Fitting a nanobody to the helices of an AMED_5909 family protein

This site poses a mixed chemical problem: aromatic and greasy side chains lie among arginines, glutamates and histidines, so a binder must cover nonpolar surface while giving nearby polar groups suitable partners. The target is an AMED_5909 family protein from Pseudonocardiaceae, possibly a single domain of it. All structures here are modelled, and all effects on binding are predicted from those models rather than measured.

Target: MDERRPAAVWQDVQACQTLMQVHEALARLRPPKGADAARWVTYRRRSAAAYEQIADIDRGHHHEALYWAQRERTQANEIARHGVPKPGGSGAGQS

Starting nanobody: DVQLVESGGGLVQPGGSLRLSCAASESISGIDMMAWYRQGPGEQRELVAVIADDGITHYADSVKGRFTISRDNAKNMVYLLMSNLRPEDTAVYYCNRDFGGPWGQGTQVTVSS

Predicted structure:
């Protein structure tokens, strides 16, 4: 498992059995820096769906997974309304 | 091209504590997720702890309650406080971000009596 893997696909996320596996799989699917808002919104919303799914599979982490799902939905909605935040920019105080 | 340098490892007896540090060459305040991984002898690298930019964390079950991840965006540092260490925690520990760059050399933690 190294940085030189073939491009990850969303099917890899569907195969996960634990919340930690979902974290790792989604990290590999992150859009590159500079990706546009539409690409980031799609990523965040699909990530939220993945966390919701794992909440019912990895039942010992049910509530934690739902917290992560809500985080992704909130970030997707923020990007859809205001565009992609710049590093260290505004938005750090919202929650 | 953020460079990450891990430090703070060493030899410690079971039940002991260590704090690992990860120094970043550039600002981490825009990085969504920082993580610690470890790789034991002959094993695959495994995710140990994750911290998001809003402070939410998650831990592997094997370390939950014993390890604490934290980040200091002002100092460009990520930390892993390890307590009640066990021999199975012996590994090279790596800090990483968003899978965006190459792995550093890591820092060796050896738990042995």
């Amino acid at each position: 498992m190294d940085e030189r893997r073939p491009a990850a696909v969303w099917q890899d996320v569907q195969a996960c059995q634990t919340l930690m596996q979902v974290h790792e799989a989604l990290a590999r699917l992150r859009p590159p820096k500079g990706a546009d808002a539409a690409r980031w919104v799609t990523y965040r919303r699909r990530s939220a769906a993945a966390y919701e799914q794992i909440a019912d599979i990895d039942r010992g982490h049910h509530h934690e997974a739902l917290y992560w799902a809500q985080r992704e939905r909130t970030q997707a909605n923020e990007i859809a309304r205001h565009g992609v935040p710049k590093p260290g920019g505004s938005g750090a105080g919202q929650s | 091209d953020v460079q990450l340098v891990e430090s703070g490892g060493g030899l410690v007896q079971p039940g002991g504590s260590l704090r690992l540090s990860c120094a970043a060459s550039e600002s981490i305040s825009g990085i969504d997720m920082m993580a610690w991984y470890r790789q034991g002898p002959g094993e695959q690298r495994e995710l140990v702890a994750v911290i998001a930019d809003d402070g939410i964390t998650h831990y592997a079950d094997s370390v939950k309650g014993r390890f604490t991840i934290s980040r200091d965006n002002a100092k460009n540092m990520v930390y892993l406080l390890m307590s009640n260490l066990r021999p199975e925690d012996t590994a090279v520990y790596y800090c990483n971000r968003d899978f965006g760059g190459p792995w550093g050399q890591g820092t060796q933690v050896t738990v042995s009596s």

Numbering runs sequentially along each chain, without an antibody scheme. Each round makes swaps in the template, the best nanobody so far.

What happens with D32Y in CDR1 and T57V in CDR2? The pair is predicted to weaken binding. The binder's D32 forms salt bridges with the target's R30, R44 and R71, while T57 only grazes target W68. The variant has no reliable pose, but losing a negative charge among arginines is a plausible cost.

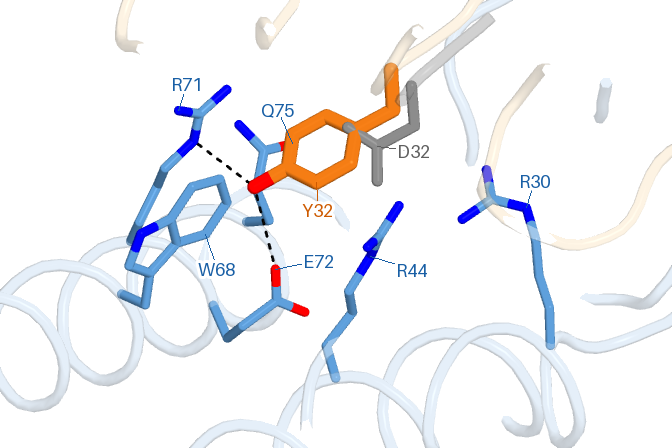
D32Y near target R30, R44 and R71, with the old side chain gray, the new one orange and target residues blue. Throughout, dashed lines are the polar contacts of just the one model drawn; the discussion ignores those that don't recur across predictions.

How do I56F and H58S, both in CDR2, fare? They bring a predicted gain and enter the template. F56 extends the old isoleucine's contact with target W68 to E64 and Y67. H58 lay against the target's L19, M20, H23, H61 and W68, whereas the small serine hydrogen-bonds to H23 and W68. Broader packing, better polar pairing or both may be responsible.

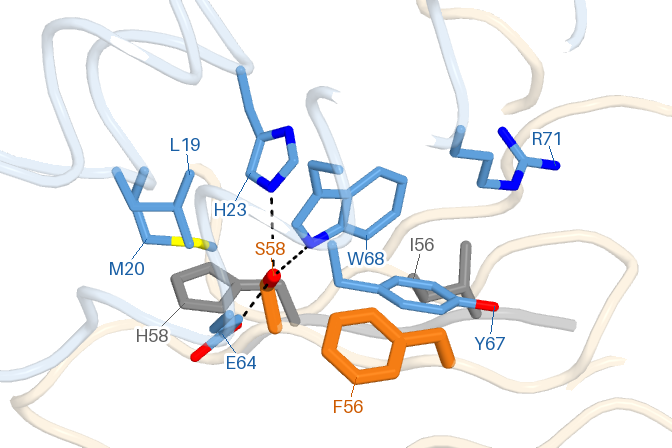
H58S and I56F with target H23, E64, Y67 and W68.

What about D32E with D54T in CDR2? Predicted binding is essentially unchanged, and the template stays. The longer E32 adds a salt bridge to target R30 but gives up a hydrogen bond to Q75 and nears the like-charged E72. T54 keeps the aspartate's hydrogen bond to target Y67 without its salt bridge to R71. These changes may cancel.

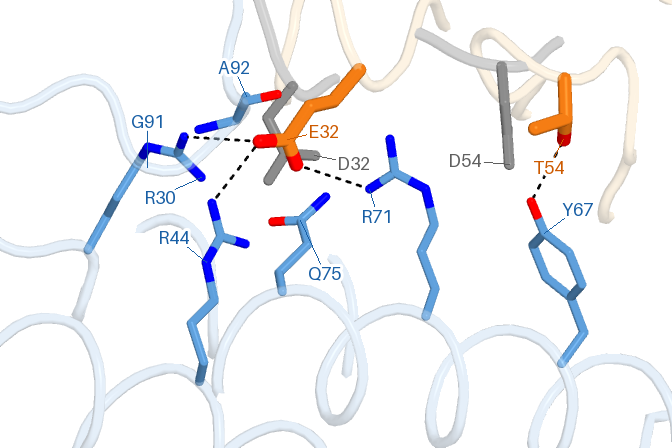
D32E and D54T with target R30, R44, Y67 and R71.

What do V50I and A52F do in CDR2? They underperform badly in silico. The binder's V50 and A52 both rest on target W68, and A52 also meets R71. No dependable pose emerges, so crowding by the phenylalanine ring is only a guess.

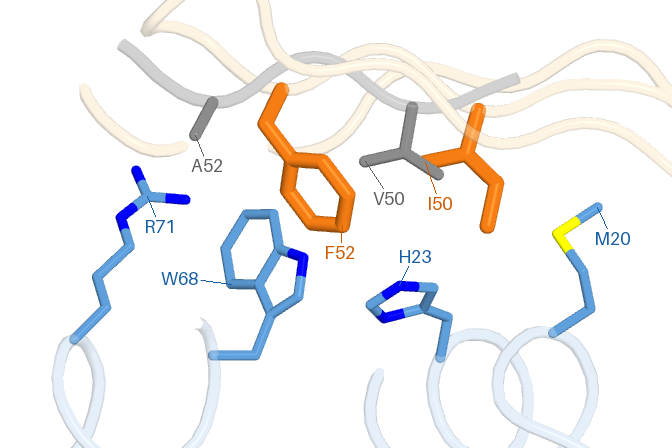
A52F and V50I near target W68 and R71.

Where do S29R in CDR1 and F56Y lead? The prediction hardly moves, and neither is kept. Binder position 29 has no lasting target contact as serine or arginine. Y56 lies against the target's E64, Y67 and W68 just as phenylalanine does, so its hydroxyl appears to add little.

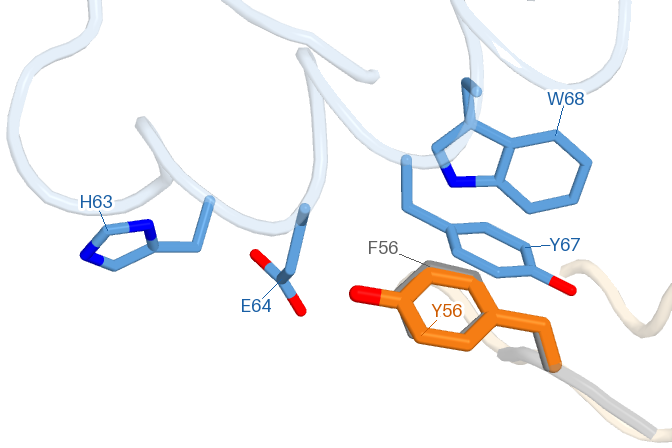
F56Y beside target E64, Y67 and W68.

And F56W with Y59W in CDR2? The result is a large predicted loss. The template's F56 sits against target E64, Y67 and W68, while Y59 merely brushes M20 and E64. Either tryptophan could be too bulky, but the variant cannot be placed reliably enough to tell.

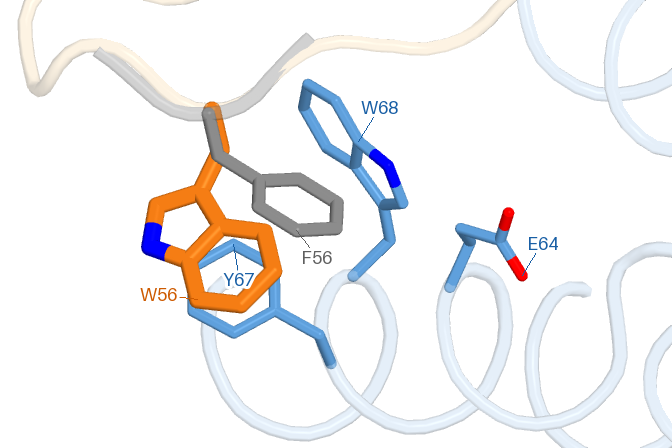
F56W near target E64, Y67 and W68.

What comes of D32E with F99L in CDR3? This pair is predicted to strengthen binding greatly, and both swaps carry forward. E32 bridges to the target's R30 and R44, where aspartate paired with R44 and R71. L99 keeps phenylalanine's contact with target A27 and adds H23. The binder's framework Y37 gains a hydrogen bond to target E24, though its D98 lets go of R30. The earlier neutral round with D32E hints that leucine matters, but neither swap is tested alone.

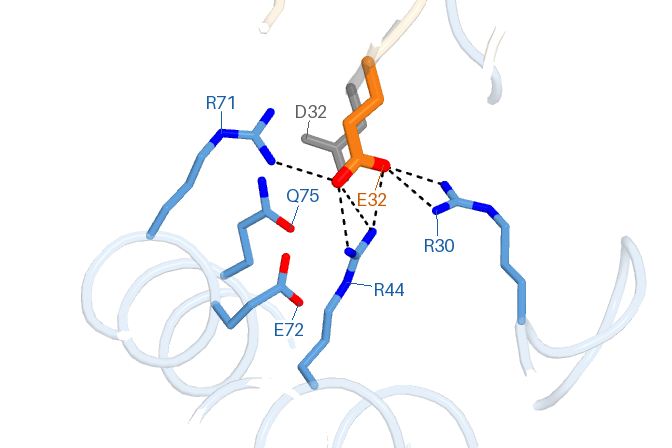
D32E among target R30, R44 and R71.

How does the trio E32A, S58I and L99F perform? It falls far below the template in silico, with no trustworthy pose. Alanine cannot form E32's salt bridges to target R30 and R44, isoleucine cannot make S58's hydrogen bonds to H23 and W68, and F99 replaces the leucine lying on H23 and A27. The blame cannot be divided.

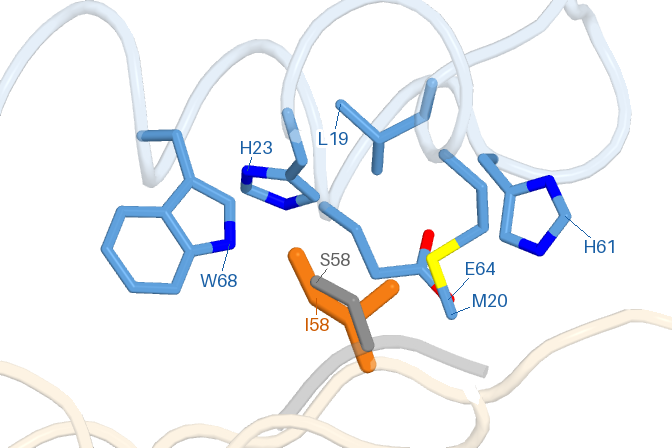
S58I near target M20, H23 and W68.

What follows from S58D with G100E in CDR3? Binding is predicted to weaken sharply, and the pose is uncertain. The binder's G100 has no regular target contact, while S58 hydrogen-bonds to target H23 and W68. Aspartate may sit poorly near the target's acidic E64, or the loop may need glycine's flexibility.

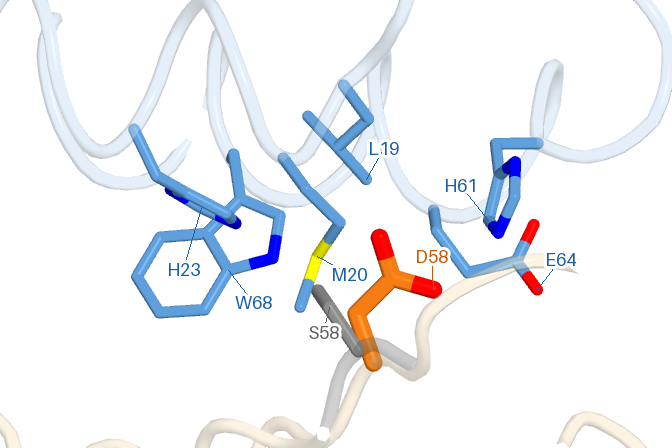
S58D, laid onto the earlier design's pose, near target H23, E64 and W68.

What is the effect of G30L in CDR1, E32N and S58G? Together they give a steep predicted loss. Binder position 30 makes no consistent contact either way. Neutral N32 trades salt bridges with target R30 and R44 for a hydrogen bond to R71, and G58 loses serine's bonds to H23 and W68. Smallness alone may therefore not suffice at 58.

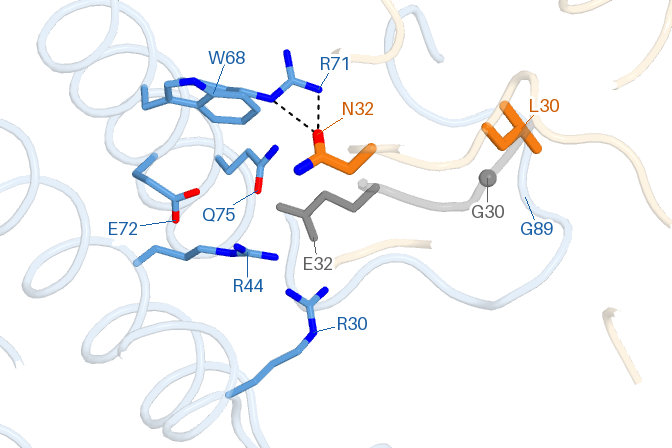
E32N and G30L with target R30, R44 and R71.

How do D54I and S58I compare with the template? They underperform in silico. Both exchange hydrogen bonds for nonpolar contact: I54 rests on target Y67, and I58 meets L19 and M20 instead of bonding to H23 and W68. The binder's E32 also loses its salt bridges, so the new packing apparently fails to repay the polar losses.

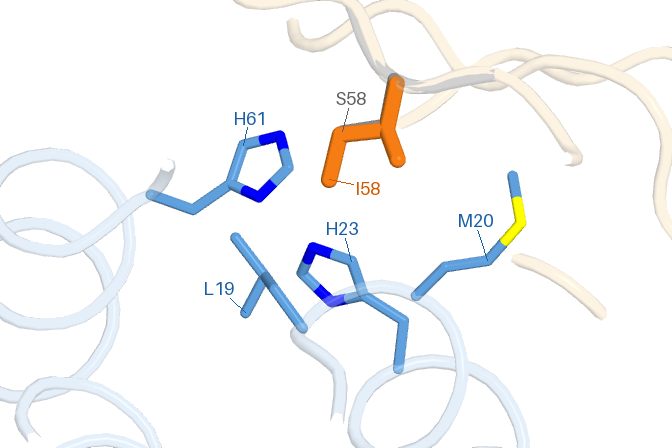
S58I near target L19, M20 and H23, with the old binder laid onto the new pose.

What happens with D53S and D54K in CDR2? The predicted loss is large. S53 hydrogen-bonds to target Y67 in place of aspartate's salt bridge to R71, and K54 leans on Y67 without the former hydrogen bond. The pose shifts, and the binder's E32 loses target R30 and R44. Making this loop more positive probably suits the nearby arginines poorly.

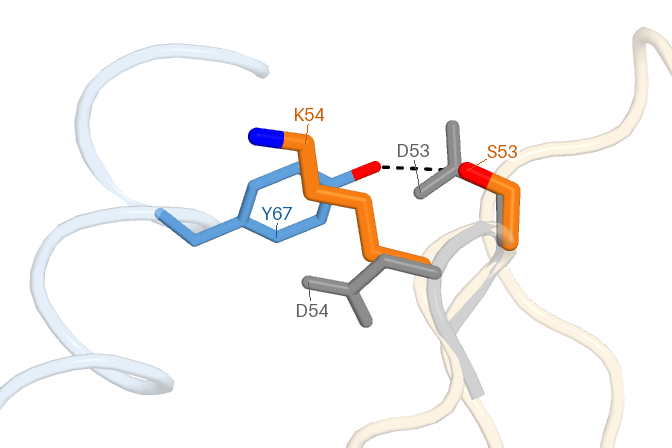
D54K and D53S beside target Y67, with the old binder laid onto the new pose.

What about V50L, F56L and Y59S? The combination outperforms the template in silico and replaces it. L50 reaches target H23 as well as W68. L56 keeps Y67 and W68 but releases E64, which now accepts a hydrogen bond from the binder's S58. S59 loses tyrosine's backbone hydrogen bond to target H61. A closer fit around H23 may explain the gain, though no single swap can be credited.

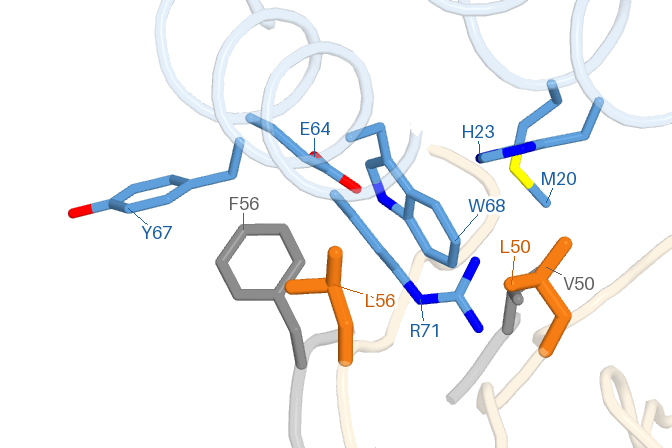
F56L and V50L with target H23, Y67 and W68.

How do L56V and L99V fare? They are predicted to weaken binding. V56 still touches target Y67 and W68 and adds R71, but V99 leaves H23 and A27 for R30. The hydrogen bonds from binder Y37 to target E24 and from binder S58 to target W68 also disappear. Valine may be too short to preserve leucine's fit.

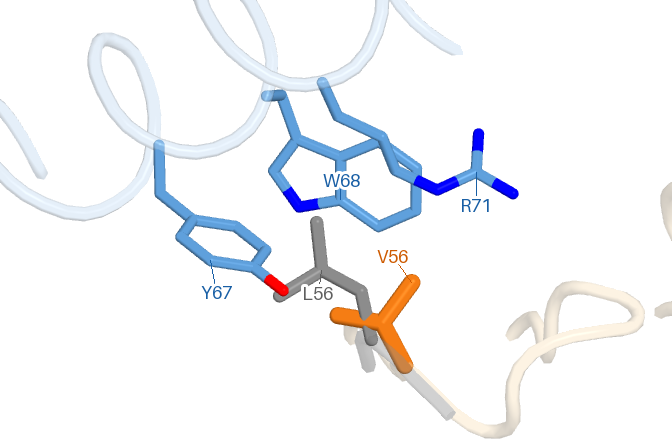
L56V beside target Y67, W68 and R71.

Where do E32G and A52K leave the design? It performs far worse in silico, in a shifted pose. Glycine forfeits E32's salt bridges, which in this template reach target R30, R44 and R71. K52 still contacts target W68, but the binder's D53 loses R71. Removing an acid and adding a base near arginines is a likely cause.

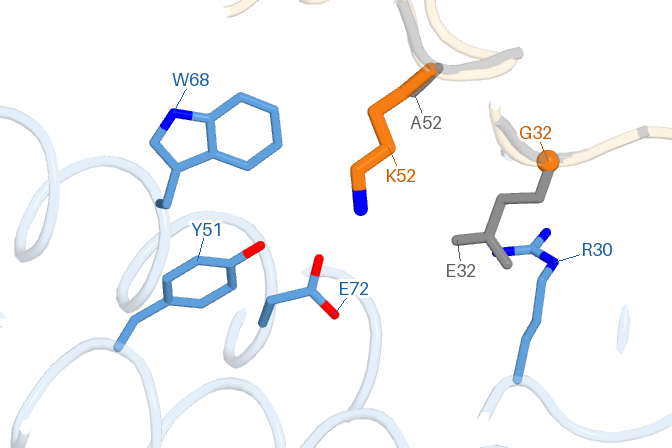
E32G and A52K with target R30 and W68, with the old binder laid onto the new pose.

What do E32H, D53E and D98G in CDR3 bring? The outcome is a predicted loss. H32 touches target R30 without glutamate's salt bridges, while E53 adds R44 to aspartate's pairing with R71. Binder position 98 only skims the target before and after. Extra reach at 53 seemingly does not offset the changes elsewhere.

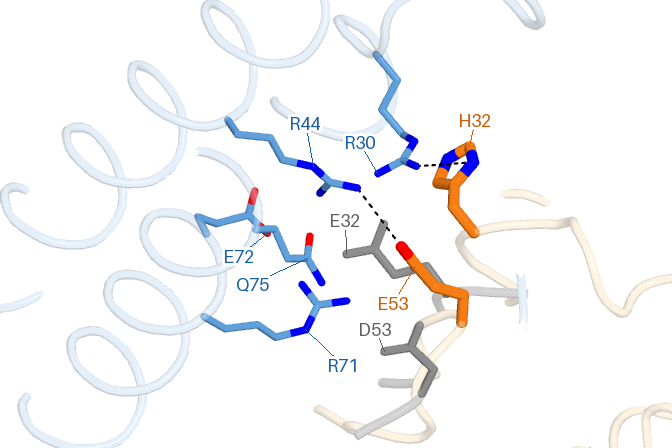
E32H and D53E among target R30, R44 and R71.

How about D54E with S58M? Predicted binding weakens greatly. E54 preserves aspartate's contacts with target R71. M58 spreads over the target's L19, M20, H61 and E64, but loses serine's hydrogen bonds to H23, E64 and W68. That makes methionine the likelier culprit, although the binder's D53 also loses its salt bridge.

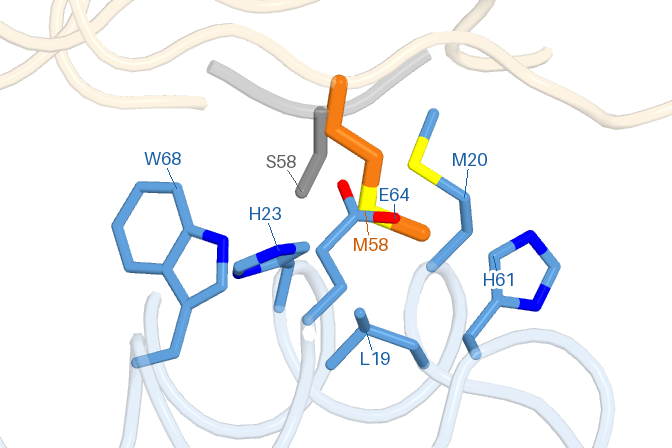
S58M near target L19, M20, H23 and E64.

The best design overall carries D32E, V50L, I56L, H58S, Y59S and F99L. It far outperforms the start in silico, and its interface is modelled with confidence.

Final nanobody: DVQLVESGGGLVQPGGSLRLSCAASESISGIEMMAWYRQGPGEQRELVALIADDGLTSSADSVKGRFTISRDNAKNMVYLLMSNLRPEDTAVYYCNRDLGGPWGQGTQVTVSS

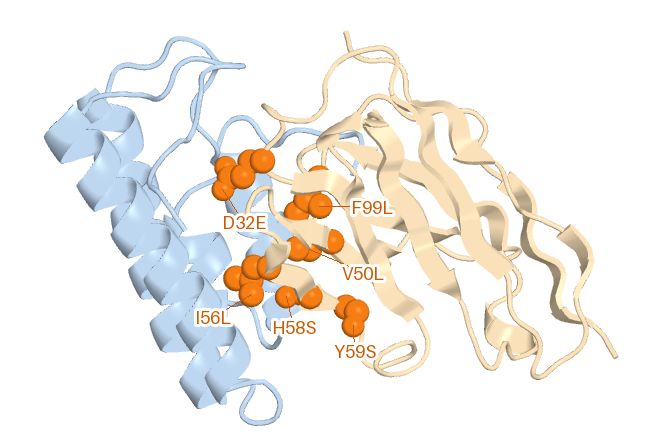
The final complex, with the target pale blue, the binder pale orange and side chains that differ from the start as orange spheres.

What does this target want from a binder? The predictions favor acids facing its R30, R44 and R71: glutamate at binder position 32, supported by aspartates at 53 and 54. Around the target's H23, A27, Y67 and W68, they favor moderate nonpolar side chains, with leucines at binder positions 50, 56 and 99 alongside M33 and a small A52. At 58 they favor serine, which hydrogen-bonds to target H23, E64 and W68. The binder's framework completes the modelled interface, with Y37 and L47 meeting target E24, D61 meeting H61, and K64 meeting E64.

The predictions disfavor removing the acid at 32, replacing serine at 58, putting lysine at 52 or 54, and adding bulky rings at 52 or tryptophans at 56 and 59. Since every round combines swaps, these preferences are inferred from patterns across variants.